A binder for this site on a winged helix-turn-helix transcriptional regulator from unclassified Candidatus Naiadarchaeales faces a mixed surface. Hydrophobic side chains, which favor burial, lie beside charged ones, which are costly to bury without a partner. Our binder is a nanobody, numbered sequentially along its chain. Every structure and binding outcome here is computed, and none is measured.

Target sequence: MKASELLEIIGDKYSAEILRVLHRRELNAIDIIRNTKIPPGVVYRKIHTLKNAGLIEIAGRPLTSANKRIWVFKSTIKASHIYYDGAKLKITIEKISGQKLSFED

Starting nanobody: QVQLQESGGGLVQAGGSLRLSCAASGSIDSFLYVGWYRQAPGKLRELVAAIFIDDFILYADSVKGRFTISRDNAKNTVYLQMNSLKAEDTAVYYCNAVDEGPDGFKSYWGQGTQVTVSS

The predicted pose of the binder on its target:
């Protein structure tokens, strides 16, 4: 993945809000919608994008009070650092695991 | 395959009421949510209301206090009661249901029902 593609993902206002609520606790999609007030269709698309980028992951699929198993998501990122000096774009992702990933265009 | 069928649209004067129905071919209570979207000519499709599997309900700000969504699991039907209708409510109204699939979320759409509000 290019650094510019990652910047578009984390710079998206809806994706940032989803990551913010998931920073505090693990949530299913309904709880994400409830806590962000983002339209449901947008939430589902952003979950797909964030999961494919490795910024969130499925934490489990517990039985809910509605008697249906529903995916629970968690954030994988602790912090991101963005550097741009006019020539290079560099993004460093610090994972909650302690892993650090660097992307540079 | 899930099929959704809307009904109850029509022509109504401003200030009037309509009730839309969305009947599902499968169990309506098995989706993560069922909701209503609308699209006016030349505009993007927008959320109107949704009822989630845990009975959480979401409304667009433009319809709060005027529209009520409800679900009847025995009839596999979701309703949208539309009161105090305004010209700006004129649109095709679509039923939408979403569930989890093996690789992501699956979305199902009805064919739409026209609502026309005359001034």
């Amino acid at each position: 993945m290019k650094a510019s593609e990652l910047l578009e993902i984390i710079g998206d206002k809806y994706s940032a809000e989803i990551l913010r609520v998931l920073h505090r606790r693990e949530l299913n999609a309904i709880d994400i919608i409830r806590n962000t007030k983002i339209p449901p269709g947008v939430v589902y698309r952003k979950i797909h994008t964030l999961k494919n980028a490795g910024l969130i992951e499925i934490a489990g699929r517990p039985l809910t009070s509605a008697n249906k198993r529903i995916w629970v998501f968690k954030s994988t990122i602790k912090a991101s650092h963005i550097y741009y000096d006019g020539a290079k774009l560099k993004i460093t992702i610090e994972k909650i695991s302690g892993q650090k990933l660097s992307f540079e265009d | 395959q899930v099929q959704l069928q809307e009904s109850g649209g029509g022509l109504v004067q401003a200030g009037g009421s309509l009730r839309l129905s969305c009947a599902a071919s499968g169990s309506i209570d098995s989706f993560l949510y069922v909701g209503w979207y609308r699209q006016a000519p030349g505009k993007l499709r927008e959320l109107v209301a949704a009822i989630f599997i845990d009975d959480f309900i979401l409304y667009a700000d433009s319809v709060k206090g005027r529209f009520t969504i409800s679900r009847d699991n025995a009839k596999n039907t979701v309703y949208l009661q539309m009161n105090s209708l305004k010209a700006e409510d004129t649109a095709v109204y679509y039923c939408n249901a979403v569930d989890e699939g093996p690789d992501g979320f699956k979305s199902y759409w009805g064919q739409g029902t026209q609502v026309t509000v005359s001034s």

Each round mutates the incumbent, the best design so far. Mutated residues belong to the binder, and the residues they touch belong to the target.

Round 1 tries Y33M+F56S+G104Y+F105W. Tyr33 in CDR1 touches Pro40 and Tyr44, and Phe56 in CDR2 touches Arg34. In CDR3, Gly104 grazes Trp71, while Phe105 covers a hydrophobic patch of Ala29, Tyr44, Ile47, Trp71 and Phe73. By the model's reckoning, the variant binds far more weakly. Met33 loses Tyr44, Ser56 hydrogen-bonds to Arg34, and Tyr104 takes Trp71 and Phe73 from Trp105. The pose shifts, perhaps to accommodate the added bulk.

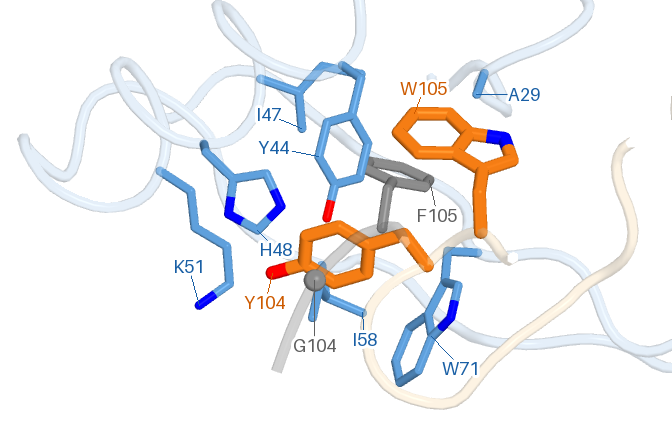
F105W and G104Y near target Tyr44, Ile47 and Trp71, with old side chains gray, new ones orange and target residues blue. These views use one predicted model apiece and draw its polar contacts as dashes; the text goes by what most predictions agree on, which may be fewer bonds.

Round 2 tries S30G+I53L. Ser30 in CDR1 hydrogen-bonds through its backbone to Lys68, and Ile53 in CDR2 rests on Ala66 and Lys68. Predicted binding persists unchanged. These contacts survive, plausibly because a backbone bond needs no side chain and leucine resembles isoleucine.

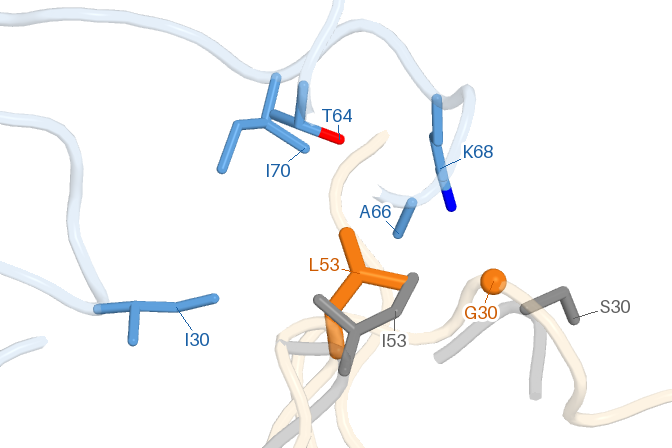
I53L and S30G near target Ala66 and Lys68.

Round 3 tries S30A+I53V+G101L+F105I, changing the same Lys68 partners, the patch-covering Phe105, and Gly101 in CDR3, which grazes Trp71. Modelled binding appears unaffected. Ala30, Val53 and Leu101 preserve the old contacts, while Ile105 keeps only Tyr44. A new hydrogen bond from binder Glu100 to target Tyr44 may compensate.

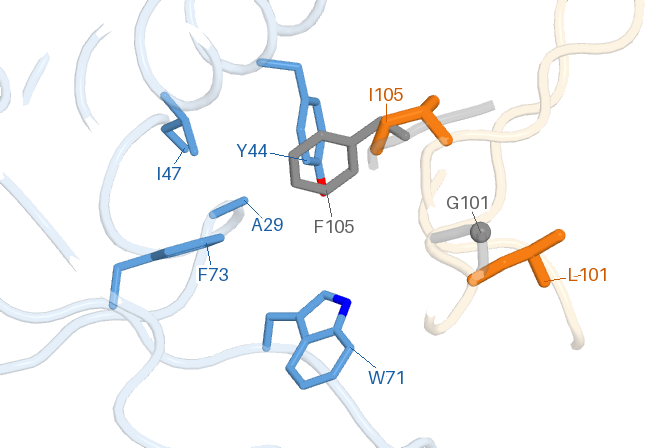
F105I and G101L near target Tyr44, Trp71 and Phe73.

Round 4 tries F52Y+V98Y. Phe52 in CDR2 lies against Ile30, Ile33 and Pro40, and Val98 in CDR3 against Tyr44. The model makes this a much weaker binder. Tyr98 keeps Tyr44, but Tyr52 loses Pro40, and binder Glu100 loses its salt bridge to Arg61. Either larger side chain could be disturbing the fit.

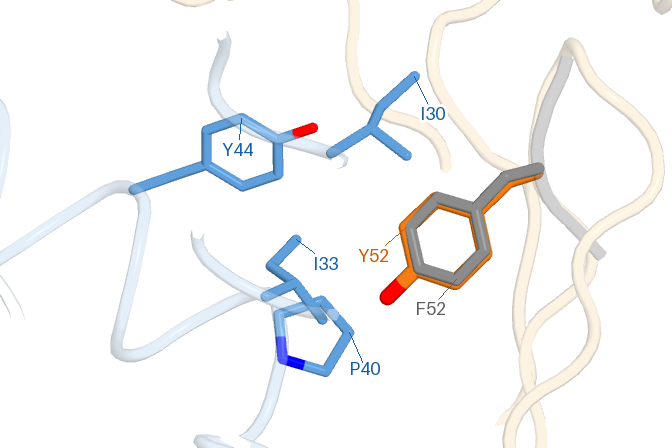
F52Y near target Ile30, Ile33 and Pro40.

Round 5 tries S30L+F105W, at the Lys68 backbone bond and the hydrophobic patch. Predicted binding holds level. Leu30 keeps the bond and Trp105 covers most of the patch, suggesting that tryptophan alone does not explain round 1.

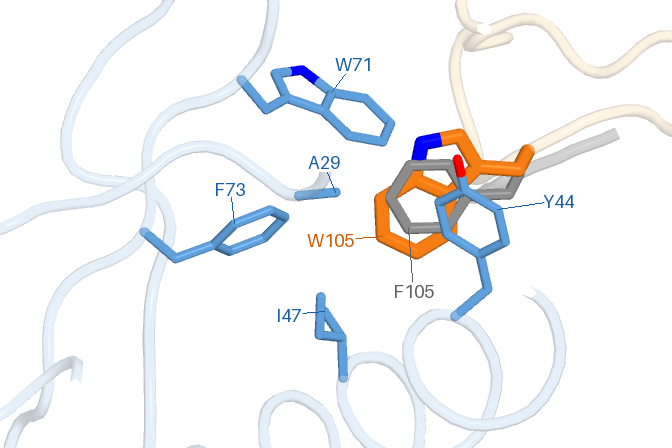
F105W near target Tyr44, Ile47, Trp71 and Phe73.

Round 6 tries Y33F+F56L+E100I+F105L. Tyr33, Phe56 and Phe105 sit as in round 1. Glu100 in CDR3 pairs with Arg61, touches Ile70 and Trp71, and hydrogen-bonds to the Trp71 backbone. Modelled binding appears greatly diminished. Phe33 keeps its partners, but Leu56 hardly reaches Arg34, and Ile100 moves onto the patch, leaving Leu105 only Tyr44. Losing the glutamate's polar anchoring is a likely cost.

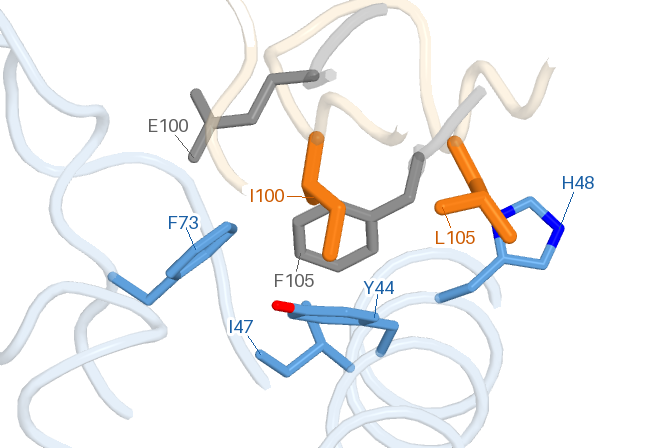
E100I and F105L near target Tyr44, Ile47 and Phe73, with the old binder laid onto the new pose.

Round 7 tries S30E+D54L+E100I+G104H. Ser30 bonds to Lys68, Gly104 grazes Trp71, and Asp54 in CDR2 and Glu100 form salt bridges with Arg34 and Arg61, respectively. The variant is predicted to bind far more weakly. No reliable pose emerges, though depriving both arginines of their partners is a plausible cause.

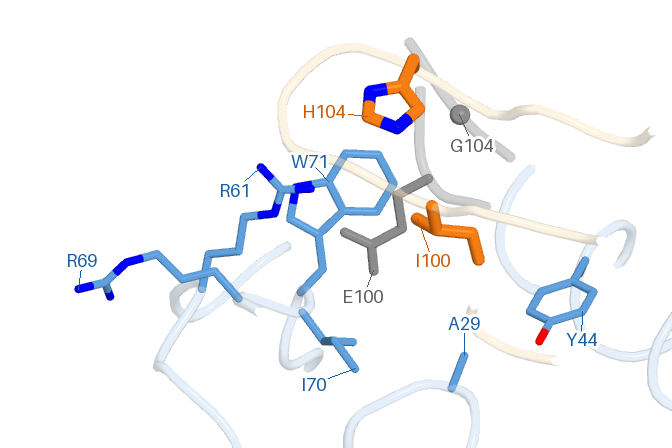
E100I and G104H near target Arg61 and Trp71, with the variant laid onto the earlier pose.

Round 8 tries F52V+F56L+L58F+G101R. Phe52 touches Ile30, Ile33 and Pro40, Phe56 touches Arg34, Leu58 in CDR2 touches Pro40, and Gly101 grazes Trp71. Predicted binding deteriorates sharply. The replacements keep those partners, yet the binder's salt bridges to Arg34 and Arg61 vanish. Reshaping CDR2 may alter how the whole binder sits.

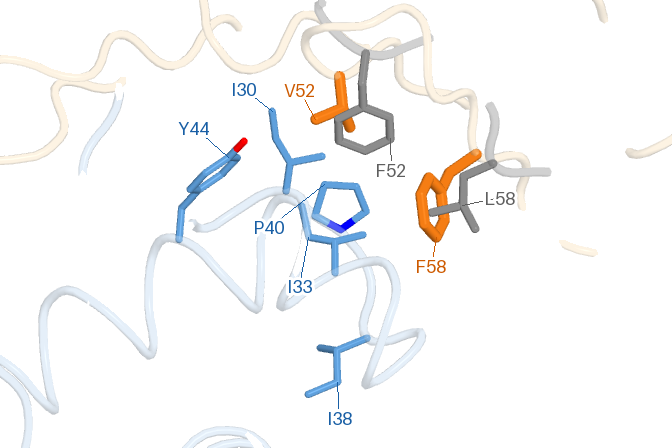
F52V and L58F near target Ile30, Ile33 and Pro40.

Round 9 tries Y33N+G101R, where Tyr33 lies on Pro40 and Tyr44 and Gly101 skims Trp71. Modelled binding appears enhanced, and this becomes the incumbent. Asn33 hydrogen-bonds to Tyr44, and binder Asp29 replaces Asp99 as the salt-bridge partner of Lys68. Arg101 still hardly touches the target, so the amide is the likelier contributor, although it is not tested alone.

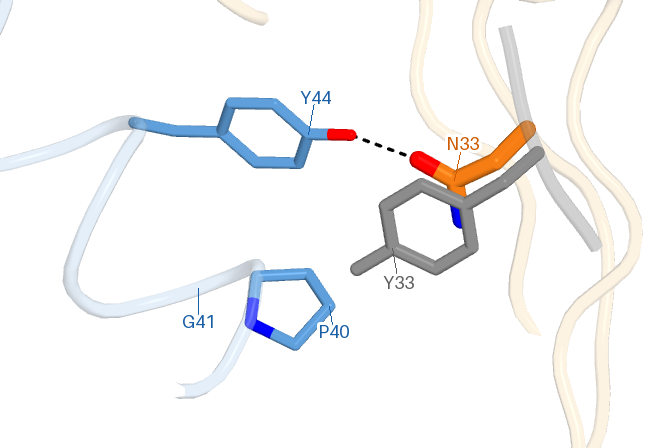
Y33N near target Pro40 and Tyr44.

Round 10 tries D29L+L32F+I53W+V98F. In CDR1, Asp29 pairs with Lys68, and Leu32 touches Ile30, Tyr44 and Ile70. Ile53 touches Lys68, and Val98 touches Tyr44. By the model's reckoning, the variant is far weaker. Its placement is uncertain, so crowding by the new rings is only a guess.

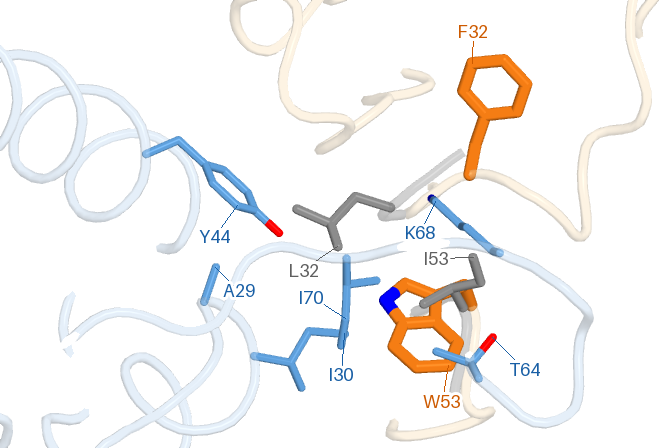
I53W and L32F near target Ile30, Tyr44 and Lys68.

Round 11 tries D29F+F56L. Asp29 pairs with Lys68, and Phe56 now covers Ile30 and Arg34. Predicted binding deteriorates. Phe29 finds no stable partner, Leu56 keeps its neighbors, and binder Leu32 loses Ile30 and Tyr44. Either the lost charge or the lost ring at 56 could matter.

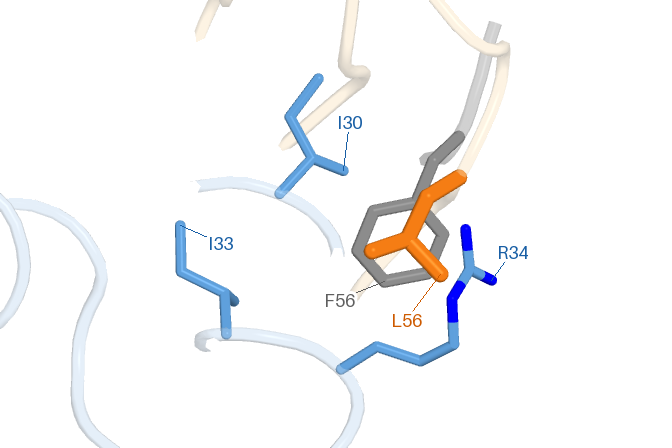
F56L near target Ile30 and Arg34.

Round 12 tries D29S+I53L+L58K+R101L. Asp29 and Ile53 contact Lys68, Leu58 touches Pro40, and Arg101 grazes Trp71. Modelled binding appears unaffected. Leu53 adds Ala66 and Ile70, Lys58 keeps Pro40, and Leu101 remains marginal. Ser29 disengages, but binder Asp99 pairs with Lys68 again, which suggests that the Asp29 bridge is replaceable.

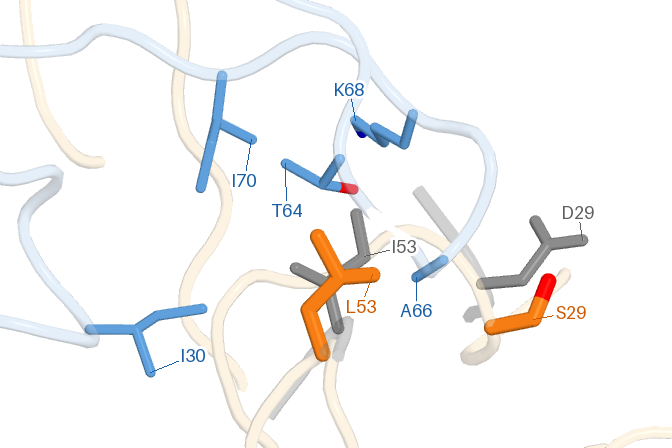
I53L and D29S near target Ala66, Lys68 and Ile70.

Round 13 tries N33Q+V34L+I53L+P102D. Asn33 bonds to Tyr44, Val34 in CDR1 has no steady contact, Ile53 touches Lys68, and Pro102 in CDR3 grazes Trp71. The model makes this a stronger binder, and it becomes the incumbent. Gln33 keeps the hydrogen bond, Leu34 remains uninvolved, Leu53 adds Ala66, and Asp102 forms a salt bridge with Arg61. That bridge may explain the gain, but no variant isolates it.

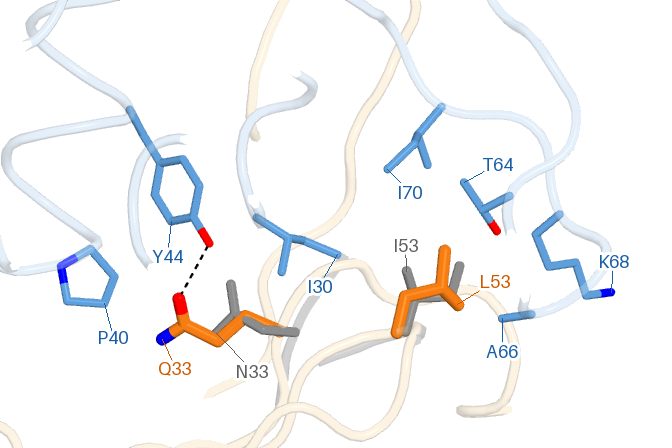
I53L and N33Q near target Tyr44, Ala66 and Lys68.

Round 14 tries F52N+R101S+G104N+F105I. Phe52 covers Ile30, Ile33 and Pro40, Arg101 and Gly104 skim Trp71, and Phe105 occupies the patch. Predicted binding deteriorates steeply. Asn52 keeps only Ile30, Ser101 stays marginal, Asn104 bonds to His48, and Ile105 loses Ala29. Since round 3 tolerates Ile105, the likelier costs are a polar group on hydrophobic surface at 52 and the lost glycine.

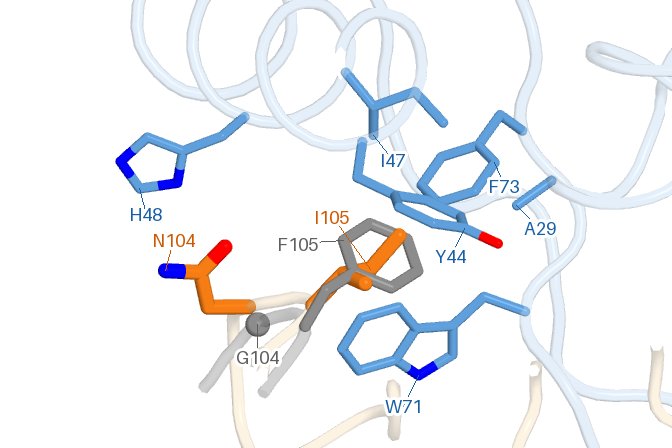
F105I and G104N near target Tyr44, His48 and Trp71.

Round 15 tries S30D+L32F+L53V+F56W. Ser30 touches Lys68, Leu32 touches Ile30, Tyr44 and Ile70, Leu53 touches Ala66 and Lys68, and Phe56 touches Ile30 and Arg34. Modelled binding appears unaffected. Asp30 pairs with Lys68, Phe32 adds Ala29 and Trp56 adds Ile33, while Val53 loses Ala66. Extra contacts need not bring a predicted gain.

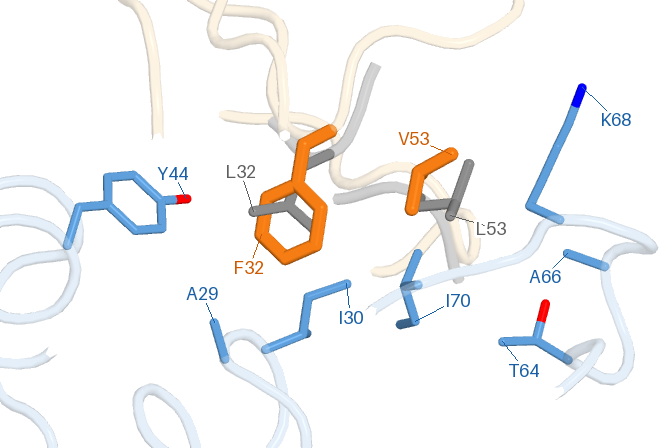
L32F and L53V near target Ala29, Tyr44 and Lys68.

Round 16 tries L32M+L53R+F56M+G104A. The first three positions sit as in round 15, and Gly104 skims Trp71. The variant is predicted to be a much weaker binder. Met32 keeps its partners, Met56 trades Ile30 for Ile33, and Ala104 makes no steady contact. Arg53 leaves Ala66 and Lys68 for the Arg69 backbone. A positive charge may suit this basic loop poorly, though the lost ring and glycine are also suspects.

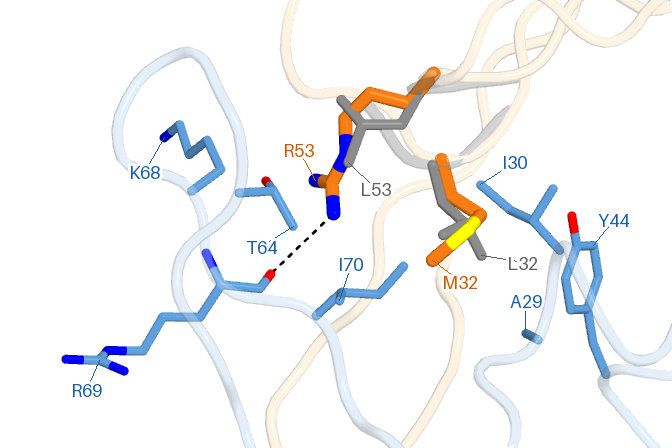
L53R and L32M near target Lys68, Arg69 and Ile70.

Round 17 tries S30A+F56Y, where Ser30 touches Lys68 and Phe56 covers Ile30 and Arg34. Predicted binding persists unchanged. So do the contacts, presumably because tyrosine offers the same flat face.

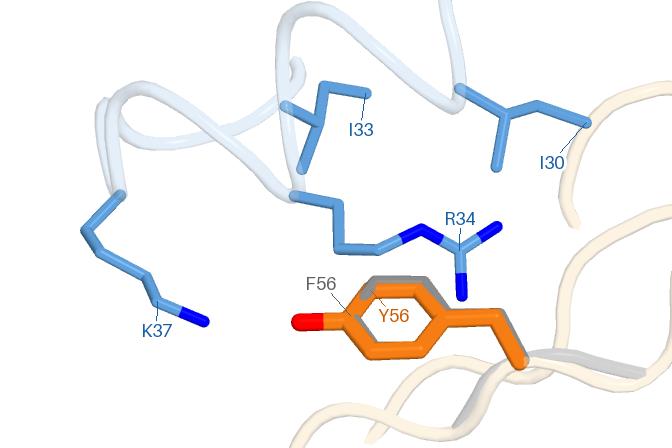
F56Y near target Ile30 and Arg34.

Round 18 tries D29I+S30F+L32S+E100Q. Asp29 grazes Lys68, Ser30 rests on it, and Leu32 touches Ile30, Tyr44 and Ile70. Glu100 hydrogen-bonds with Arg61 and Trp71 and lies against Ile70. Modelled binding appears diminished. Ile29 grazes Ala66, Phe30 takes Ala66 and Lys68 from binder Leu53, and Gln100 keeps Trp71 but leaves Arg61. Ser32 hardly touches the target, so lost hydrophobic packing probably contributes.

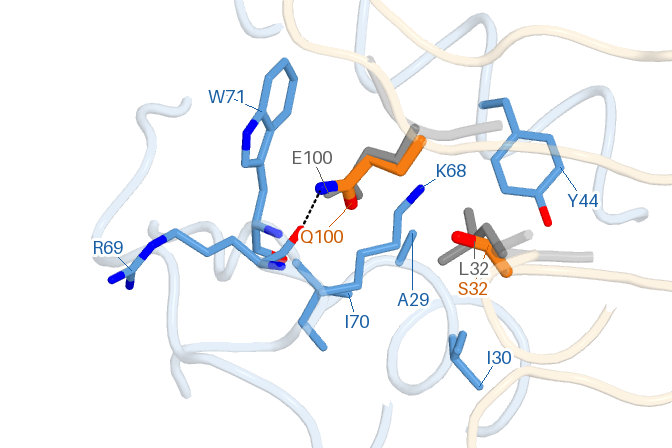
E100Q and L32S near target Tyr44, Ile70 and Trp71.

Round 19 tries L32F+L53W+F56Q+E100F. Leu32 lies on Ile30, Tyr44 and Ile70, Leu53 on Ala66 and Lys68, Phe56 on Ile30 and Arg34, and Glu100 by Arg61 and Trp71. By the model's reckoning, binding is far weaker. No trustworthy pose is available to explain it, though round 15 tolerates Phe32, pointing toward the other mutations.

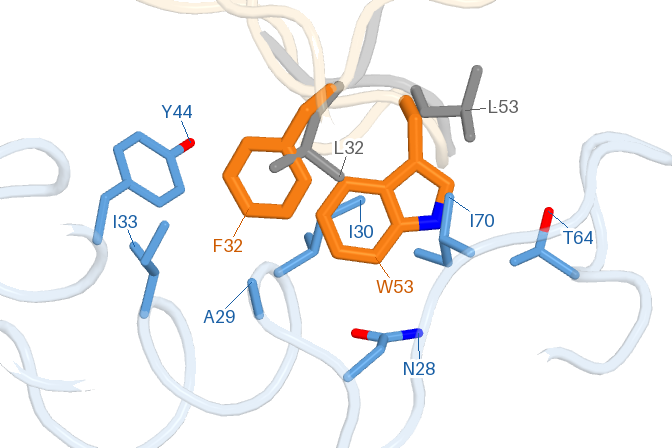
L53W and L32F near target Ile30, Tyr44 and Ile70, with the variant laid onto the earlier pose.

The best design is that of round 13, carrying Y33Q+V34L+I53L+G101R+P102D. It has a confidently modelled interface and is predicted to bind far better than the start.

Final nanobody: QVQLQESGGGLVQAGGSLRLSCAASGSIDSFLQLGWYRQAPGKLRELVAAIFLDDFILYADSVKGRFTISRDNAKNTVYLQMNSLKAEDTAVYYCNAVDERDDGFKSYWGQGTQVTVSS

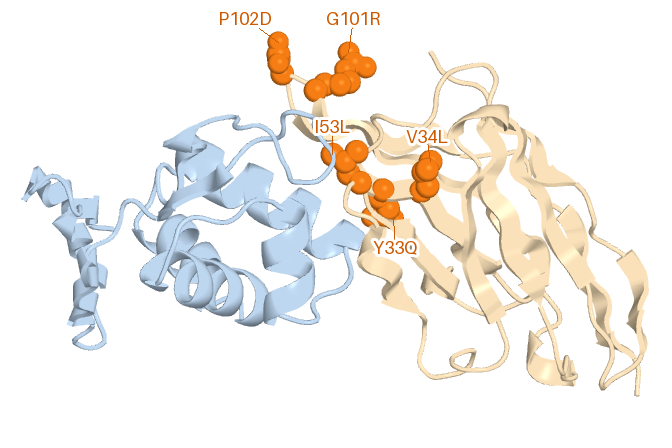
The final complex, with the target pale blue, the binder pale orange and side chains that differ from the start as orange spheres.

The predictions favor a hydrophobic center with polar partners around it. Binder Phe52 covers target Ile30, Ile33 and Pro40, while an aromatic ring at binder position 56 lies on target Arg34. Binder positions 32 and 105 suit sizeable hydrophobic side chains against target Tyr44, and 53 suits an aliphatic one beside target Lys68. The preferred polar partners are an amide at 33 for target Tyr44, Asp54 for target Arg34, and Glu100 and Asp102 near target Arg61. Binder positions 30 and 101 are permissive.

The predictions disfavor replacing binder Phe52, Glu100 or Gly104, removing the ring at 56, enlarging Val98 to an aromatic, and placing tryptophan or arginine at 53. Because these mutations always come with others, each warning remains an inference.